Researcher: The target is a PBP domain-containing protein from Emiliania huxleyi: LKLRAGGASFPAAMYRDITFAYSFLHPTTGGVDISYHSVGSSAGKRWIVDGSRRCDGARPCVTLDWAASDSLLTESDYAAYPDLRMFPTMAGAVVPIFNLPGFREGEDLLLTPALVSKVFRGAVTHWDDPEIVSINPHLALPSARIVLCVRADGSGTTEIFKKALSAFEPEFAERVGASSNAKWGPTNVTRRRLNSGVASFVAHTPFALGYSVLAEARNAGLPFATL

The starting nanobody, numbered sequentially rather than by an antibody scheme, is: EVQLVESGGGLVQAGGSLRLFCAASGFTIGDYWIAWLRQAPGKRREWVALILTDGTTYYADSVKDRFTISRDNAKNTVSLQMNSLKPEDTAIYFCARTRLGIADLWGQGTQVTVSS

Modelled complex:
Amino acid sequence: LKLRAGGASFPAAMYRDITFAYSFLHPTTGGVDISYHSVGSSAGKRWIVDGSRRCDGARPCVTLDWAASDSLLTESDYAAYPDLRMFPTMAGAVVPIFNLPGFREGEDLLLTPALVSKVFRGAVTHWDDPEIVSINPHLALPSARIVLCVRADGSGTTEIFKKALSAFEPEFAERVGASSNAKWGPTNVTRRRLNSGVASFVAHTPFALGYSVLAEARNAGLPFATL
Amino acid sequence: EVQLVESGGGLVQAGGSLRLFCAASGFTIGDYWIAWLRQAPGKRREWVALILTDGTTYYADSVKDRFTISRDNAKNTVSLQMNSLKPEDTAIYFCARTRLGIADLWGQGTQVTVSS
């Protein structure tokens, strides 16, 4: 028996570990084979509800038995698919992750939510902007453009992040909004898939700033800003 | 024992040139990002230049077109060629080994003094 799952990248490592351990515990029967595919919250939500799926060369197309999402189903989702249930399984934080060459071990980068909002909407574009410097007086902040990285795919992580920024800065709410989509208004951004893709970009790009879940930032060994 | 040691600092007249060296022991310098930073008395530490493992370089706006960072893998060193020096460039210069956005190894620094 194969059970297939997919969705948010945040819980992927834990789900893979748990399902591997489960298959190991049933050696004599072959057990139930459970797989989890990190495809993003929006794809997971879509694939579980209507049998539609991405068939990127696969034959036959795979449907999901369960899905995971960083964000909730909407009222219209429940109205359309009243048999769906969501259960919390784990919790984490969405954090700004960065790469500032010469950042000393043990230093903290402070970025207020309002300041993060200004950065991601393009109002603050350089690391040495007075607003950033004024709350980080002991850091060697470079005179360099902030290289923004956001999710390319539909993401519950993006939705959570945009909601937080919109709550702290009304202009962000007006110009960008609070959706799971990859639209960020006129801000010049680099896009990467999944939380791991954003983390990898930030790890390999000097002066980069992105967002991910705390667990991914810690697994990647990346610094993250204090809010 | 891993370490970085800066050298090449000194006193120089405005408009002059100086070459700083950052020598690595106990590790291969080409496997890491290497940054130059500087600190003038009473001022915060300032990022100056960066060289990536692939040779790509970055410079602070205040030194762009005057300073050149380069790496010599055979000598296991990174250098900073500083031309058209100004009194504002007076500082202690440090090199730092950087990995994943964190500087985990620093030299003791070398003094550069630019007289007017």
């Amino acid at each position: 028996l194969k059970l297939r799952a997919g969705g948010a990248s945040f819980p992927a490592a834990m789900y893979r570990d748990i399902t591997f351990a489960y298959s190991f515990l049933h050696p004599t029967t072959g057990g139930v084979d459970i797989s989890y595919h990190s495809v993003g919250s929006s794809a997971g939500k879509r694939w579980i509800v209507d049998g539609s799926r991405r068939c990127d060369g696969a034959r036959p197309c795979v449907t999901l038995d369960w899905a995971a999402s960083d964000s909730l189903l909407t009222e219209s989702d429940y109205a359309a698919y009243p048999d769906l249930r969501m259960f919390p399984t784990m919790a984490g934080a969405v954090v700004p992750i960065f790469n500032l060459p010469g950042f000393r071990e043990g230093e903290d980068l402070l970025l207020t939510p309002a300041l993060v909002s200004k950065v991601f909407r393009g109002a603050v574009t350089h690391w040495d902007d007075p607003e950033i410097v004024s709350i980080n007086p002991h850091l060697a902040l470079p005179s360099a453009r902030i290289v923004l990285c956001v999710r390319a795919d539909g993401s519950g992580t993006t939705e959570i992040f945009k909601k937080a920024l919109s709550a702290f800065e009304p202009e962000f709410a007006e110009r960008v909004g609070a959706s799971s989509n990859a639209k960020w208004g006129p801000t010049n951004v680099t896009r990467r898939r999944l939380n791991s893709g954003v983390a990898s970009f930030v790890a390999h790009t000097p002066f980069a700033l992105g967002y991910s879940v705390l667990a991914e930032a810690r697994n990647a060994g990346l610094p993250f800003a204090t809010l | 024992e891993v370490q970085l040691v800066e050298s090449g600092g000194g006193l120089v007249q405005a408009g002059g040139s100086l070459r700083l060296f950052c020598a690595a022991s106990g590790f291969t310098i080409g496997d890491y990002w290497i940054a130059w930073l500087r600190q003038a008395p009473g001022k915060r530490r300032e990022w100056v230049a960066l060289i990536l493992t692939d040779g790509t370089t970055y410079y602070a706006d205040s030194v762009k077109d005057r300073f050149t960072i380069s790496r010599d893998n055979a000598k296991n060193t990174v250098s900073l060629q500083m031309n058209s020096l100004k009194p504002e460039d007076t500082a202690i210069y440090f090199c730092a080994r950087t990995r994943l956005g964190i500087a985990d190894l620093w030299g003791q620094g070398t003094q550069v003094t630019v007289s007017s």

Modeller: All structures and binding effects here are computational predictions, not measurements.

Researcher: The first candidate is D31N+G101N. The binder's Asp31, in CDR1, has no steady target contact, and its Gly101, in CDR3, only grazes target Asn99, Leu100 and Phe103. What happens?

Modeller: The predicted effect is negative, so the starting design remains the reference, our best so far. Asn31 makes no steady contact either. Asn101 rests against target Asn99, Leu100 and Pro223, with backbone hydrogen bonds to Gly102 and Phe103. These added contacts don't explain the loss, and neither change can be blamed alone.

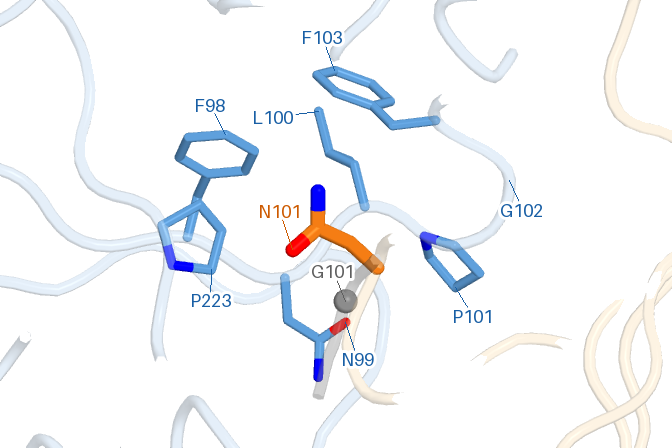
G101N beside target residues Phe98 to Phe103 and Pro223, with the old side chain gray, the new one orange and the target blue. These views use one predicted model apiece and draw its polar contacts as dashes; the text goes by what most predictions agree on, which may be fewer bonds.

Researcher: What about L50W? The binder's Leu50, in CDR2, touches target Pro101 and Pro206.

Modeller: It is predicted to stabilize the complex and becomes the reference. Trp50 keeps both prolines and also reaches target Asn99, Leu100 and Phe207. Its broad ring probably covers this largely nonpolar patch more fully. Elsewhere, binder Trp47 gains target Pro101, binder Arg45 hydrogen-bonds to the backbone of target Gly102, and binder Trp33 loses target Asn99.

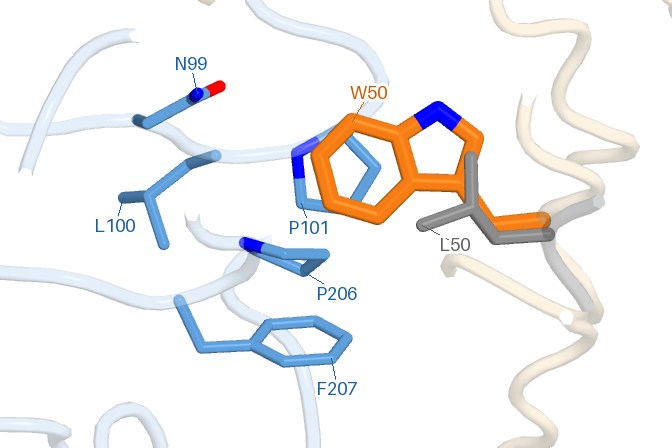
L50W among target Asn99, Leu100, Pro101, Pro206 and Phe207.

Researcher: Next is L100F+G101Q in CDR3. In the reference, binder Leu100 touches Ala203 in a target helix, and binder Gly101 hydrogen-bonds through its backbone to target Asn99.

Modeller: This candidate is far inferior by the score. Phe100 only brushes target Gly221 and Pro223. Gln101 contacts target Asn99, Ala203, Leu222 and Pro223 and hydrogen-bonds to the Ala203 backbone, while binder Ile102 gains target Arg104. The bulkier pair may fit the loop poorly, though their effects can't be separated.

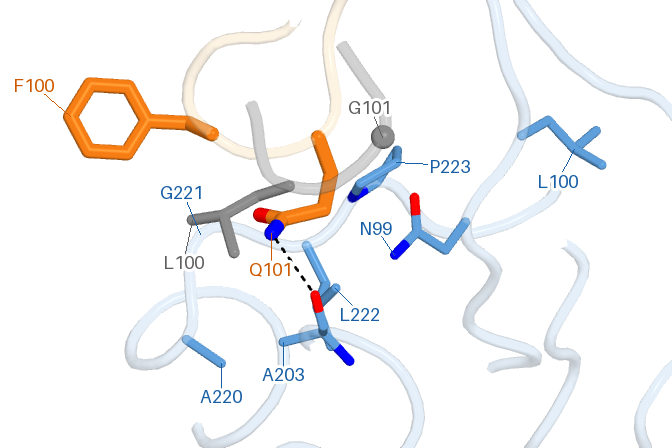
L100F+G101Q near target Asn99, Ala203 and Gly221 to Pro223.

Researcher: And A103Y? The binder's Ala103, in CDR3, lies against target Gly102 and shares a backbone hydrogen bond with target Phe103.

Modeller: It is predicted to destabilize the complex greatly. No reliable binding geometry emerges, so the new contacts are unknown. With the two backbones so close, there may be no room for a ring.

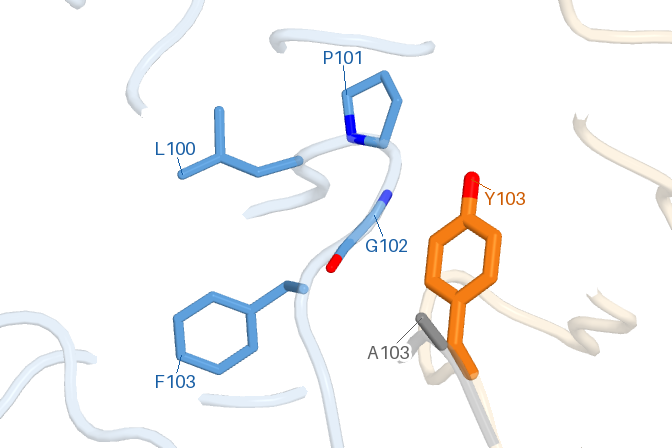
A103Y beside target Leu100, Pro101, Gly102 and Phe103.

Researcher: How does Y58S+L100Y fare? Binder Tyr58, in CDR2, rests on target Pro206 and Phe207, and binder Leu100 on target Ala203.

Modeller: The predicted effect is strongly negative, and the binder's placement is uncertain. Serine would give up aromatic packing, while tyrosine adds bulk to CDR3. Either or both could be responsible.

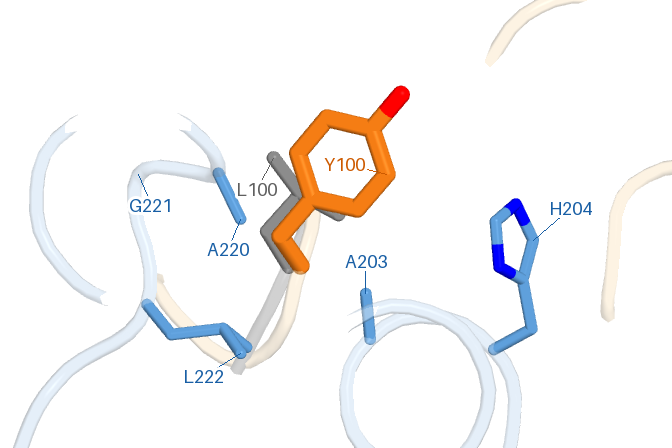
L100Y near target Ala203, His204 and Ala220 to Leu222.

Researcher: What does A103V do? It replaces the binder alanine that meets target Gly102 and bonds to the Phe103 backbone.

Modeller: By the score, it is far inferior to the reference, which still carries only L50W. There is no dependable pose to inspect, but valine branches right beside the backbone and may crowd this close approach.

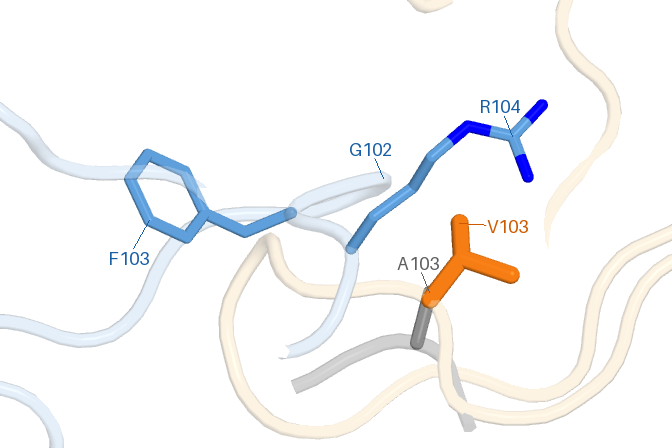
A103V laid onto the earlier design's pose, beside target Gly102, Phe103 and Arg104.

Researcher: Then L52A, in CDR2. The binder's Leu52 touches target Pro206.

Modeller: A large destabilization is predicted, and the binder can't be placed with confidence. Leucine probably helps enclose that proline in nonpolar side chains, and alanine would be too short to do so.

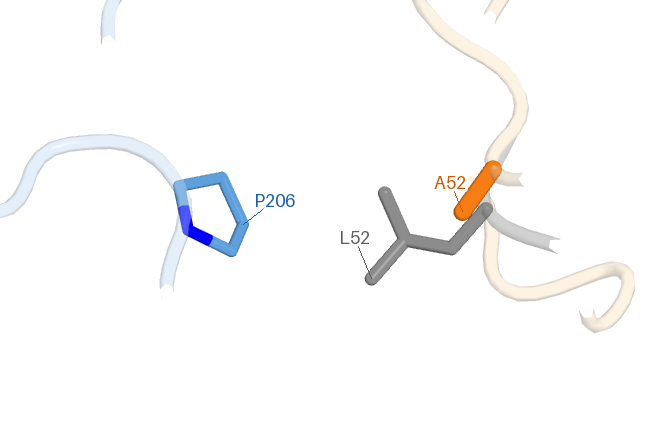
L52A next to target Pro206.

Researcher: What about Y58I, replacing the binder tyrosine that lies on target Pro206 and Phe207?

Modeller: Its predicted effect is strongly negative. Ile58 touches the same residues, so the contacts alone don't explain this. A flat ring may match the proline and phenylalanine surfaces better than a branched chain does.

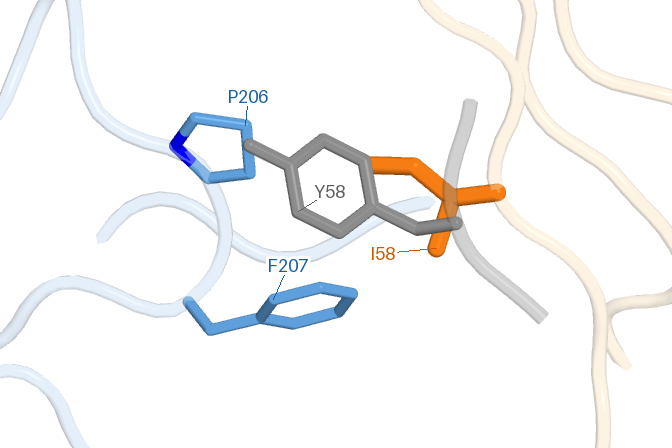
Y58I with target Pro206 and Phe207.

Researcher: And W50Y? The binder's Trp50 spans target Asn99, Leu100, Pro101, Pro206 and Phe207.

Modeller: This change is predicted to destabilize the complex severely, and it yields no trustworthy pose. Being aromatic seems insufficient here. The patch probably needs the size and shape of tryptophan's double ring.

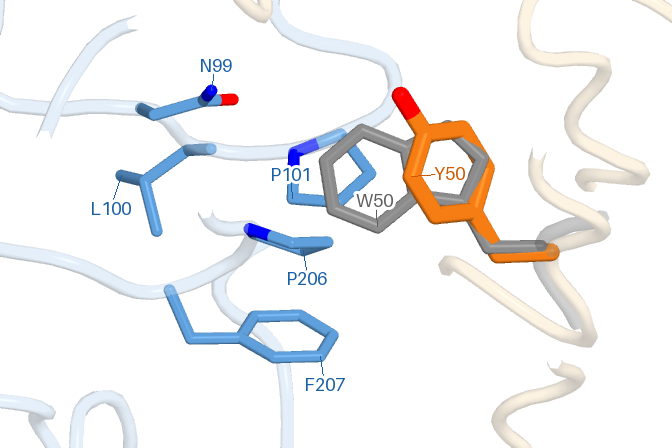
W50Y among target Asn99, Leu100, Pro101, Pro206 and Phe207.

Researcher: Next is L100K+I102R in CDR3. Binder Leu100 contacts target Ala203, and binder Ile102 contacts target Glu105 and Pro223.

Modeller: The pair is superior by the score and joins L50W in the reference. Lys100 hydrogen-bonds to the backbone of target Ala220, while Arg102 keeps the contact with Pro223 but not Glu105. Long, flexible chains with charged tips may suit this part of the surface, although neither forms a modelled salt bridge. The gain can't be assigned to either change alone.

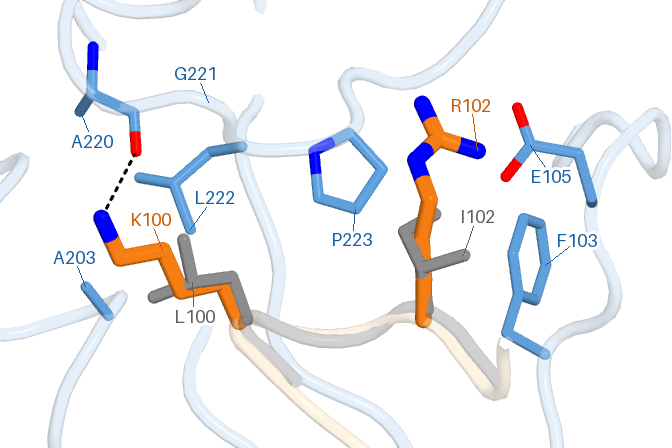
L100K+I102R near target Glu105, Ala203, Ala220 and Pro223.

Researcher: How does A103V fare on this new reference? Binder Ala103 still has its backbone hydrogen bond with target Phe103.

Modeller: The predicted effect is negative, though less so than before. Val103 keeps that bond and touches target Gly102 and Phe103. Valine can apparently be accommodated here, perhaps with some strain, but alanine is favored in both backgrounds and stays.

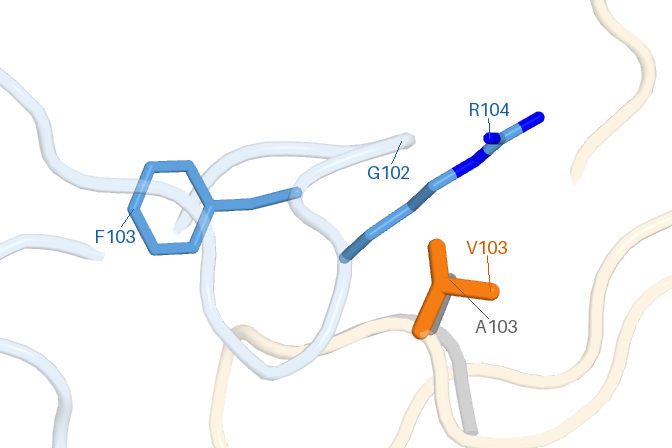
A103V beside target Gly102, Phe103 and Arg104.

Researcher: What about W50L+G101N? Binder Trp50 covers target Asn99 to Pro101, Pro206 and Phe207, and binder Gly101 has its backbone bond to target Asn99.

Modeller: That candidate is far inferior by the score. Leu50 reaches only the two prolines, and binder Trp47 loses target Pro101. Asn101 hydrogen-bonds to the backbone of target Ala203 in place of the Asn99 bond. Undoing L50W probably costs packing, given its earlier result alone, and losing glycine may add to that.

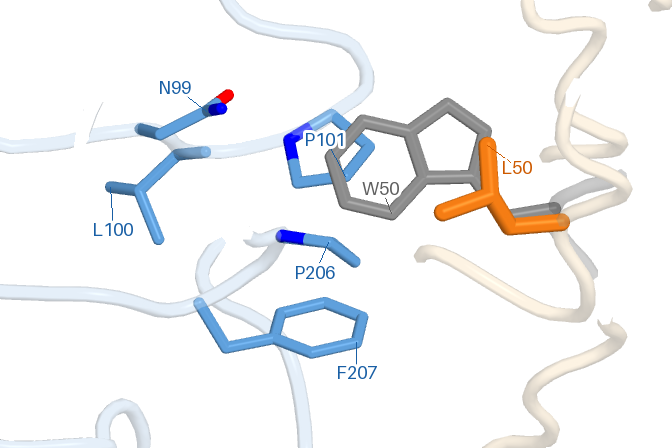
W50L among target Asn99, Leu100, Pro101, Pro206 and Phe207.

Researcher: And G101V by itself, at the binder glycine that bonds to target Asn99?

Modeller: It is predicted to destabilize the complex substantially. Val101 touches target Asn99, Ala203, Leu222 and Pro223, but the hydrogen bond is gone. Binder Trp50 also loses target Asn99, while binder Asp61 gains target Ser143. Since this change stands alone, it suggests that glycine permits a loop shape or close approach that extra contacts can't replace.

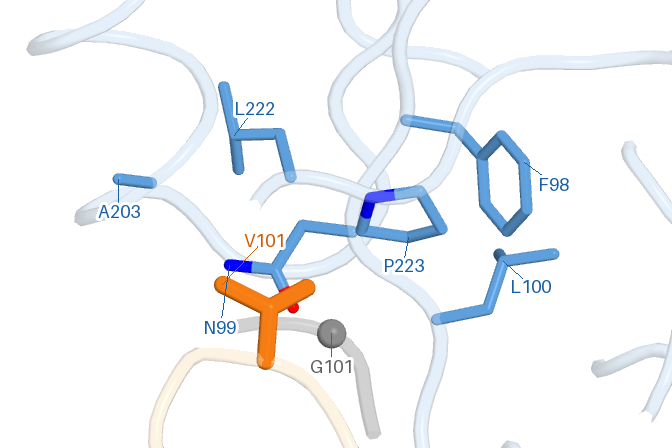
G101V near target Asn99, Ala203, Leu222 and Pro223.

Researcher: Then K100P+G101T. Binder Lys100 bonds to the backbone of target Ala220, and binder Gly101 to target Asn99.

Modeller: Here the predicted effect is strongly negative. Both bonds disappear: Pro100 only skims target Gly221, and Thr101 lies against target Asn99 and Pro223. Binder Arg102 loses target Pro223, though binder Asp61 gains a hydrogen bond to target Ser143. Proline and threonine both restrict the backbone, so together they may hold CDR3 in a less suitable shape.

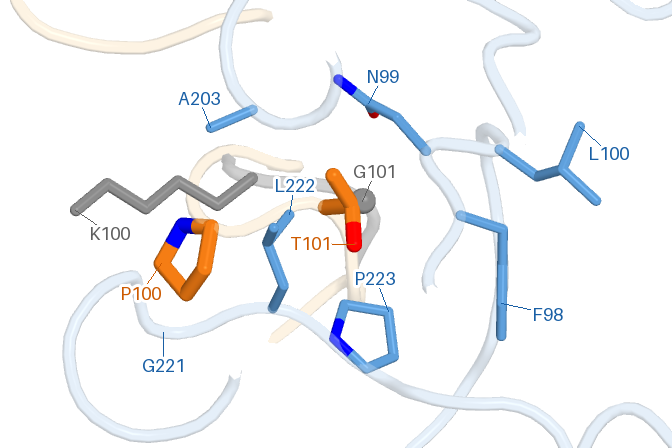
K100P+G101T near target Asn99, Gly221 and Pro223.

Researcher: What does Y58R do? The binder's Tyr58 still rests on target Pro206 and Phe207.

Modeller: It is far inferior by the score, with no reliable bound arrangement. As with isoleucine, the likely problem is losing the ring, and a charge may also suit this nonpolar spot poorly.

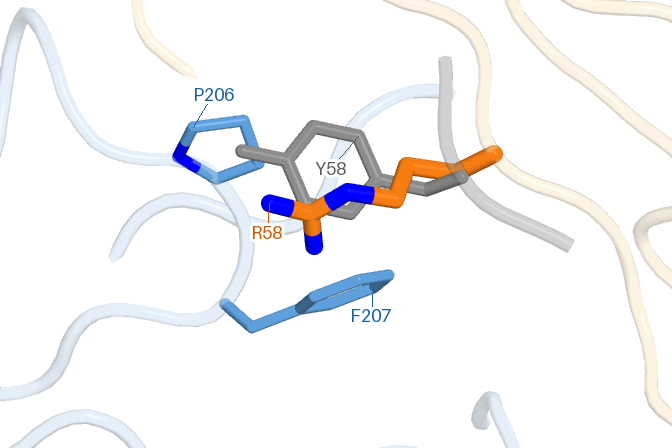
Y58R with target Pro206 and Phe207.

Researcher: Which design is best overall?

Modeller: The one carrying L50W+L100K+I102R. It is far superior to the start by the score, and its interface is predicted with confidence: EVQLVESGGGLVQAGGSLRLFCAASGFTIGDYWIAWLRQAPGKRREWVAWILTDGTTYYADSVKDRFTISRDNAKNTVSLQMNSLKPEDTAIYFCARTRKGRADLWGQGTQVTVSS

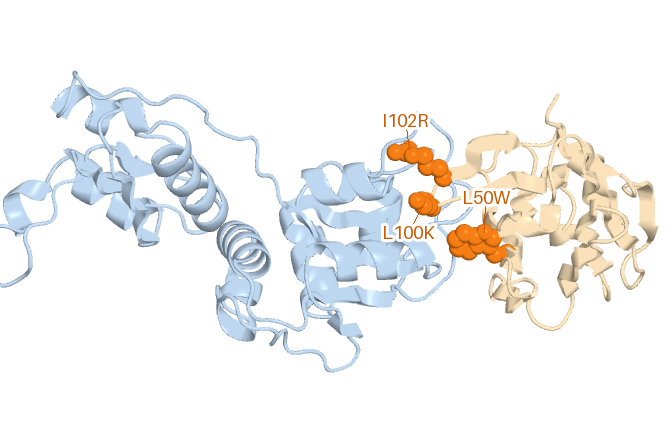
The whole final complex, with the target pale blue, the binder pale orange and the side chains of L50W, L100K and I102R as orange spheres.

Researcher: So what does this target want from a binder?

Modeller: The predictions favor broad nonpolar coverage of target Pro101, Pro206 and Phe207, using tryptophan at binder position 50, leucine at 52 and tyrosine at 58. Binder Trp33 and Trp47 add to that packing. In the framework, Arg44 bonds to the backbone of target Pro137, Arg45 forms a salt bridge with target Glu107, and Trp106 meets target Gly102 and Arg104. No candidate tests these supporting positions.

In CDR3, the predictions favor small residues where the binder's backbone makes the hydrogen bonds: Gly101 against target Asn99, and Ala103 against target Phe103. Beside them, the long, positively charged Lys100 and Arg102 are favored as a pair. They argue against enlarging binder positions 101 or 103, shrinking 50 or 52, or removing the ring at 58, even when the replacement keeps or adds contacts.